Client: The target is a bacterial pyridoxamine 5'-phosphate oxidase putative domain-containing protein, possibly one domain of it.

Target sequence: MSVKVDLDRLTDVLADFGFAYLISVGDDYRAHTVAVDPVLRDGRLDVGTVGRHTRENTALHGDVTIVWPPSEPGGYSLIVDGRAHQASESLSIEPSRAVLHRKATPESPSTSPDCLHDCEPLEK

Starting nanobody: QLQLVESGGGLVQAGGSMRLSCAASRNFINYTMGWHRQAPGKQRELVAKIIVDRTFYADSVKGRFTISRDNTKNTVYLQMNSLKVEDTAVYYCAAERFAGVPKYWGQGTQVTVSS

The predicted pose of the binder on its target:
Amino acid sequence: MSVKVDLDRLTDVLADFGFAYLISVGDDYRAHTVAVDPVLRDGRLDVGTVGRHTRENTALHGDVTIVWPPSEPGGYSLIVDGRAHQASESLSIEPSRAVLHRKATPESPSTSPDCLHDCEPLEK
Amino acid sequence: QLQLVESGGGLVQAGGSMRLSCAASRNFINYTMGWHRQAPGKQRELVAKIIVDRTFYADSVKGRFTISRDNTKNTVYLQMNSLKVEDTAVYYCAAERFAGVPKYWGQGTQVTVSS
């Protein structure tokens, strides 16, 4: 089950989450995943200093994903897609899409027949 | 730390309308808010939920029930129209943090729909 989070609501939603994983992809199509503590400032996620592999990946392919896992079983993950920019000493992510995601349960609301567990319902 | 108090329940005839309220002890901007119900002899079931700015409904109430909120009053509402006898239940307000439990519950309010 995925619930769209408008980017202007990201500050409020982030208040409930802790650490995150930053996922970058290089030319070998291998995901490289590292733990980060992103801070939202002026609409951008500052992830601070990252290692060489992440820097090399984001220099080649700027599209990245950040995942905040739930703090307890059954909670939502926050998933943010964005564009990475290397700024002097730190990596900054400009968000483009955000969702709250968890596996559907018997109590989950209905979704569109064209949506699986990781997309927003098509109807309003 | 979040306290929820339901009100507005009572007796109503089939086809009638009723509005339930849930007053929260503080703002709930970073919570999922919802209504559940438990009929005699049945398990508690989800009725309606607000997640961020999206609303979701059980199939049995779609088109008849509307969940809404007033953040300035720290209140969540359930408008129930075209009520049926099978809507008879204790209705509970619930709040849940996005990243996980705990889940906070109100004491419940009885809704009885007579034929």

How does the binder sit?

Consultant: Numbering sequentially along each chain, its CDR3 places Phe98 against target Val13, Asp16, Phe17 and Leu100, while its backbone hydrogen-bonds to target Asp16, Ser71, Glu72 and Tyr76. CDR1 and CDR2 meet the target's N-terminal region. Binder Asp53, Arg54, Glu96 and Arg97 form salt bridges with target Arg9, Glu120, Arg102 and Asp16, respectively. All structures and binding outcomes here are computed, not measured.

Client: The first step is I29K+V52Q. Binder Ile29 rests on target Asp12, and Val52 on target Arg9.

Consultant: The pair is predicted to bind far worse, with no reliable placement. Both sites may prefer compact, nonpolar side chains, though either substitution could be responsible.

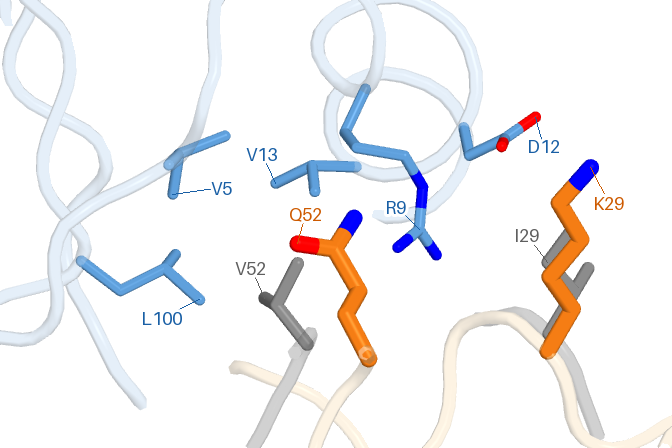
I29K+V52Q overlaid on the parent pose near target Arg9 and Asp12, with old side chains gray, new ones orange and target residues blue. Each close-up shows one of several predicted models, with close polar atoms joined by dashes; only those that persist from model to model count as bonds in the text.

Client: What about T32S+I51T? Binder Thr32 grazes target Tyr76, and Ile51 lies against target Val3.

Consultant: This is expected to hurt badly, and no convincing complex emerges. Shrinking both side chains plausibly removes hydrophobic contact.

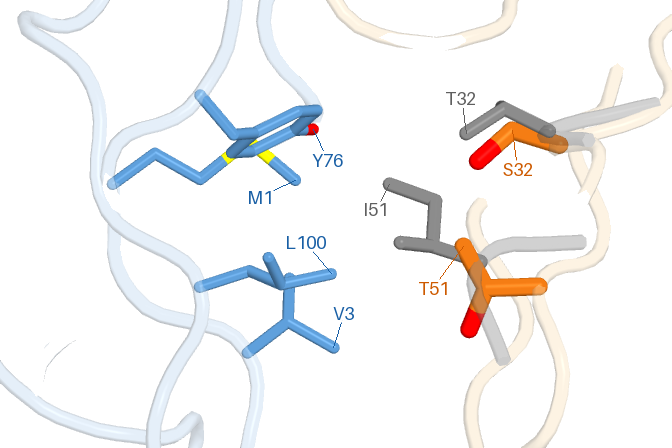
T32S+I51T overlaid on the parent pose near target Val3 and Tyr76.

Client: And A99S+P102R? Binder Ala99 touches target Asp16 and Phe17, while Pro102 makes no lasting contact.

Consultant: This is computed to be favorable and becomes the parent sequence. Ser99 keeps the backbone hydrogen bonds, adds side-chain bonds to target Asp16 and Ser71, and touches target Pro70. A small hydroxyl seems to suit this polar spot, but binder Arg102 may contribute despite lacking a steady partner.

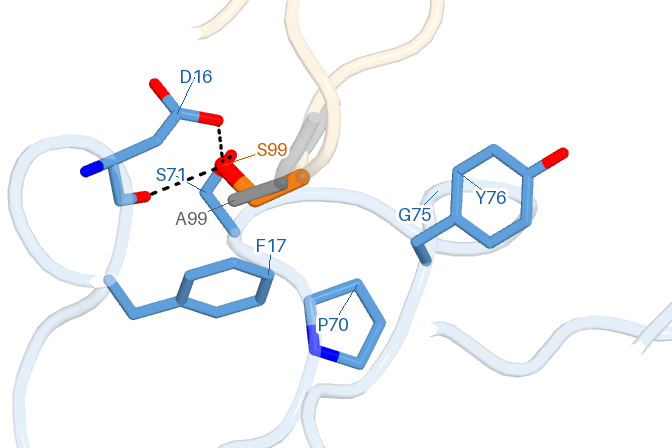
A99S among target Asp16, Phe17, Pro70 and Ser71.

Client: Next is I51V+D53Y. Binder Ile51 meets target Val3, and Asp53 pairs with target Arg9, near the like-charged target Asp6.

Consultant: It is expected to reduce affinity. Val51 still reaches Val3, but Tyr53 merely leans on Arg9, so the lost salt bridge is a likely cost.

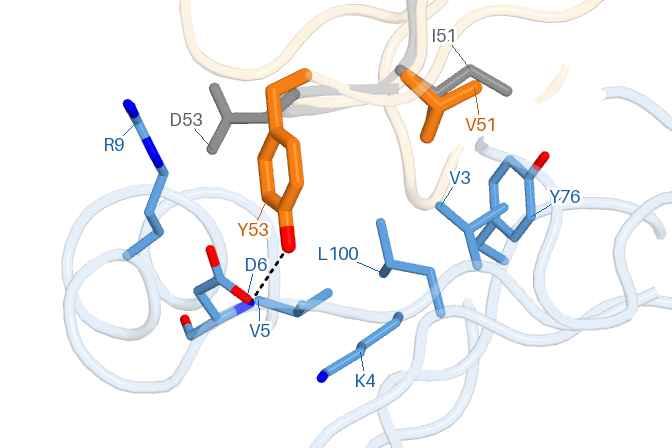
I51V+D53Y beside target Val3, Asp6 and Arg9.

Client: How about F98M+K103E? Binder Phe98 nestles against target Val13, Phe17 and Leu100; Lys103 brushes target Glu107.

Consultant: The step is predicted to be neutral, so the parent sequence stays. Met98 retains Leu100 and its backbone bonds, and Glu103 has no stable contact. The aromatic ring appears dispensable.

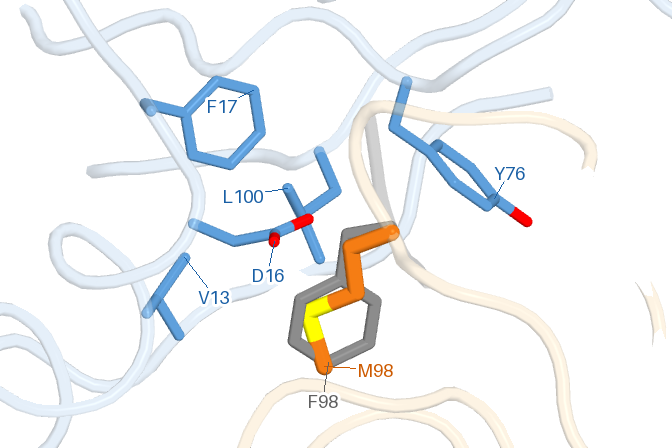
F98M beside target Val13, Phe17 and Leu100.

Client: And F28I+S99A? Binder Phe28 has no regular partner; the Ser99 hydroxyl bonds to target Asp16 and Ser71.

Consultant: Predicted binding hardly moves, and neither is kept. Ala99 preserves the backbone bonds, while binder Arg54 gains a salt bridge to target Asp6. The hydroxyl may matter less than its bonds suggest.

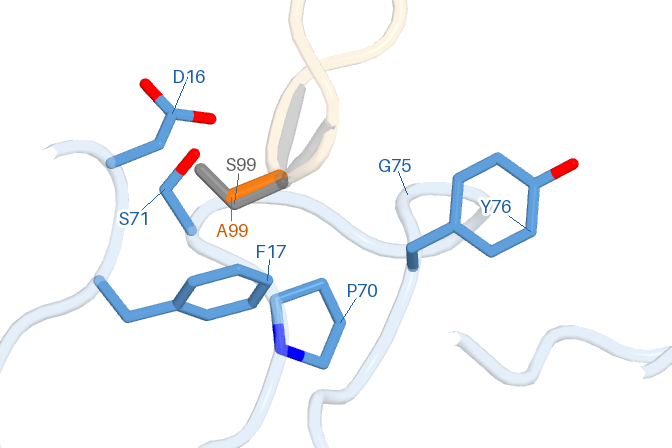
S99A near target Asp16, Phe17 and Ser71.

Client: What of I29Y+G100N? Binder Ile29 contacts target Asp12, and Gly100 skims target Asp16, Ser71, Glu72 and Gly75.

Consultant: That is computed to be unfavorable. Tyr29 keeps Asp12, and Asn100 settles against Glu72 as binder Val101 loses that contact. Replacing glycine may crowd the loop, though the tyrosine could also be at fault.

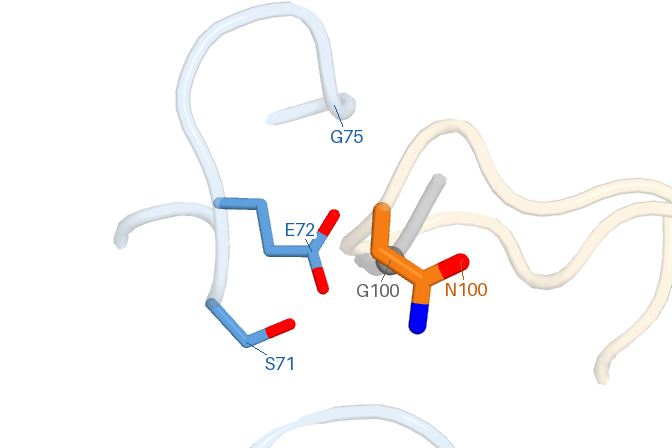
G100N beside target Ser71, Glu72 and Gly75.

Client: Then I51F+G100L, changing that same glycine and the isoleucine on target Val3?

Consultant: It is predicted to be strongly deleterious, leaving no dependable binding geometry. Added bulk probably fits poorly at one or both sites.

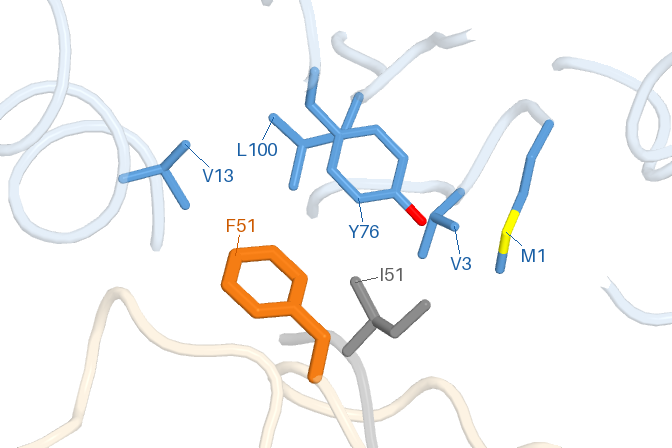
I51F overlaid on the parent pose near target Val3, Tyr76 and Leu100.

Client: What happens with D53S+R97H? Binder Asp53 and Arg97 form salt bridges with target Arg9 and Asp16.

Consultant: Affinity is expected to fall sharply. The binder cannot be placed with confidence, plausibly because two complementary charges disappear together.

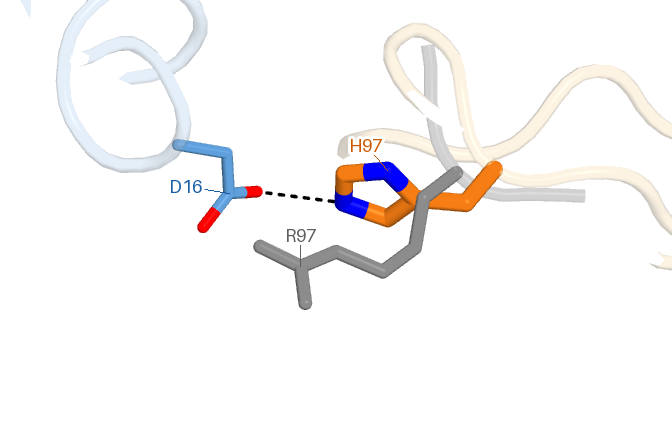
R97H beside target Asp16.

Client: And R97K+K103N, at the arginine paired with target Asp16 and the lysine grazing target Glu107?

Consultant: This variant is predicted to bind worse. Lys97 keeps the salt bridge and Asn103 loses only a marginal contact, so the contacts leave the result unexplained.

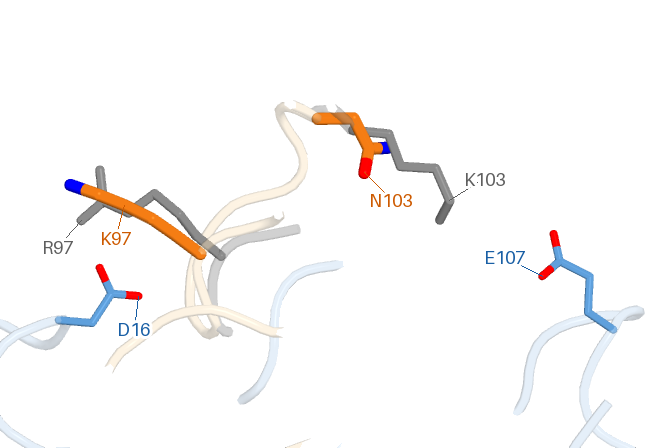
R97K+K103N with target Asp16 and Glu107.

Client: How does N30Y+R97K fare? Binder Asn30 and Arg97 both touch target Asp16.

Consultant: It is computed to be neutral and is not adopted. Tyr30 adds contact with target Ala15, while Lys97 touches Asp16 without a salt bridge. A gain may offset a loss.

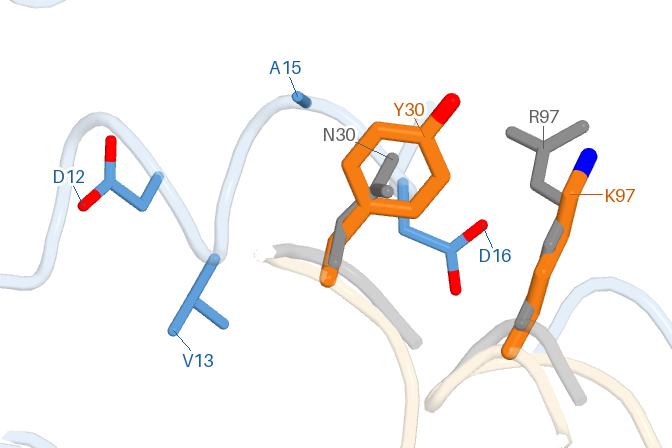
N30Y+R97K near target Ala15 and Asp16.

Client: And N30T+V101T? Binder Asn30 sits on target Asp16, and Val101 on target Glu72 and Gly74.

Consultant: These substitutions are expected to enhance affinity, and both join the parent sequence. Thr30 covers target Ala15 and Asp16. Thr101 keeps Gly74 and hydrogen-bonds to Glu72 through backbone and side chain. Threonine offers valine's shape with a hydroxyl, which likely suits that carboxylate, but neither substitution is isolated.

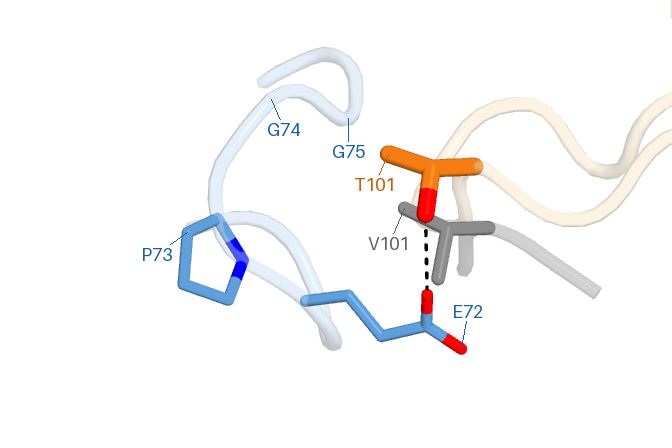
V101T beside target Glu72 and Gly74.

Client: What about T30W+E96Q? Binder Thr30 covers target Ala15 and Asp16, and Glu96 pairs with target Arg102.

Consultant: The combination is expected to hurt. Trp30 holds the same partners, but Gln96 loses the salt bridge, and binder Ser99 loses its backbone bond to target Glu72. The missing charge is a plausible cause, as is tryptophan's bulk.

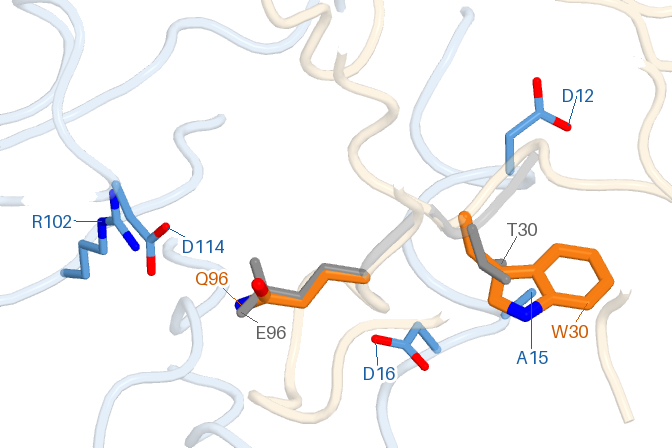
T30W+E96Q with target Ala15, Asp16 and Arg102.

Client: And F98I+K103P? Binder Phe98 contacts target Val13, Phe17 and Leu100, while Lys103 now has no consistent partner.

Consultant: No real change is predicted, so the parent sequence stands. Ile98 keeps the backbone bonds and meets target Phe17, Tyr76 and Leu100; Pro103 stays unengaged. Another hydrophobic side chain apparently serves at 98.

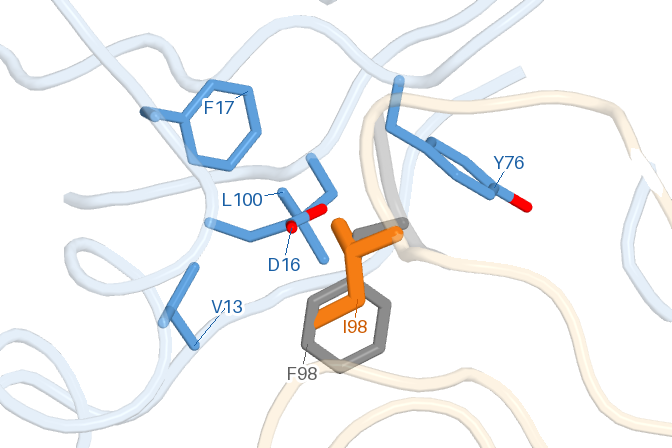
F98I among target Phe17, Tyr76 and Leu100.

Client: What about R54N+F98I, changing that phenylalanine along with binder Arg54, which leans on target Val3?

Consultant: This is also predicted to be neutral and is left behind. Asn54 keeps Val3 and bonds to the backbone of target Lys4, while Ile98 sits as before. Position 54 seems not to need its charge.

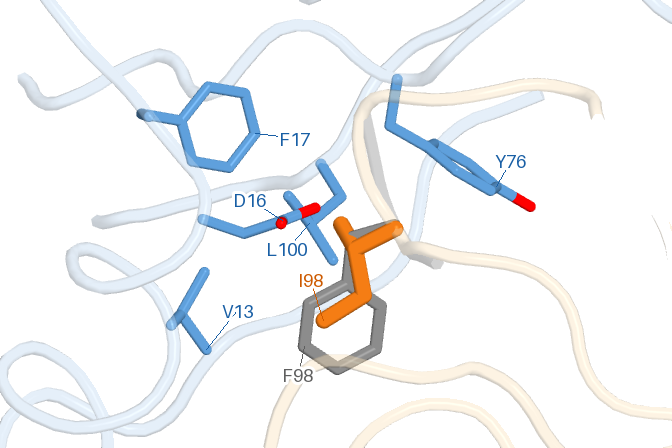
F98I with target Val13, Phe17, Tyr76 and Leu100.

Client: And D53N+F56K? Binder Asp53 pairs with target Arg9, and Phe56 rests on target Val3.

Consultant: This is computed to be highly unfavorable. Asn53 hydrogen-bonds to target Asp6 instead, and Lys56 touches target His117 and pairs with target Glu120. These contacts apparently cannot replace those with Arg9 and Val3.

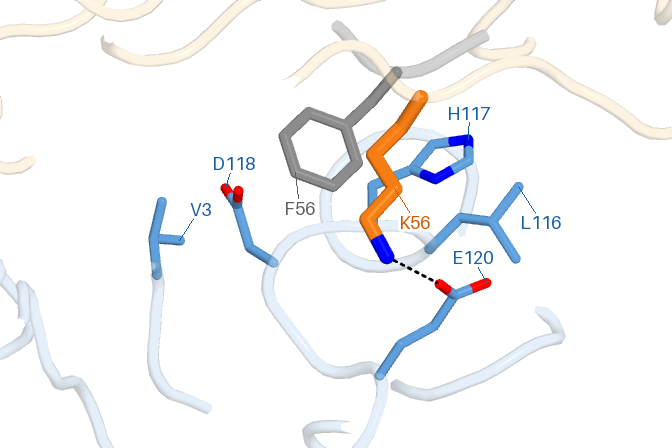
F56K with target Val3, His117 and Glu120.

Client: Which design comes out best?

Consultant: The one carrying N30T+A99S+V101T+P102R. It is predicted to bind far better than the start, with moderate confidence in the modelled interface.

Final sequence: QLQLVESGGGLVQAGGSMRLSCAASRNFITYTMGWHRQAPGKQRELVAKIIVDRTFYADSVKGRFTISRDNTKNTVYLQMNSLKVEDTAVYYCAAERFSGTRKYWGQGTQVTVSS

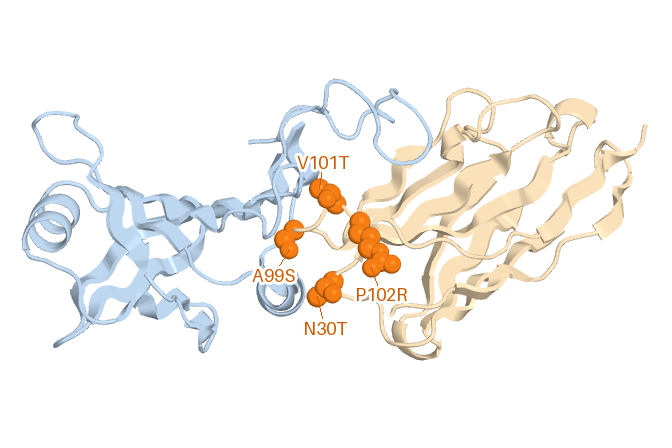
The final complex, with the target pale blue, the binder pale orange and side chains that differ from the start as orange spheres.

Client: So what does this target want from a binder?

Consultant: Substitutions come in pairs here, so individual preferences are inferences. The predictions favor binder Asp53, Glu96 and Arg97 facing target Arg9, Arg102 and Asp16. They favor a hydrophobic residue at binder position 98, where phenylalanine, methionine and isoleucine fare alike, within a CDR3 whose backbone bonds to the target. Small residues suit 99, glycine suits 100, and threonines at 30 and 101 suit target Ala15 and Glu72.

They also favor keeping binder Ile29, Ile51, Val52 and Phe56 against the target's N-terminal region. The changes to avoid are making those positions polar, adding bulk at 51 or 100, and neutralizing the three charged anchors.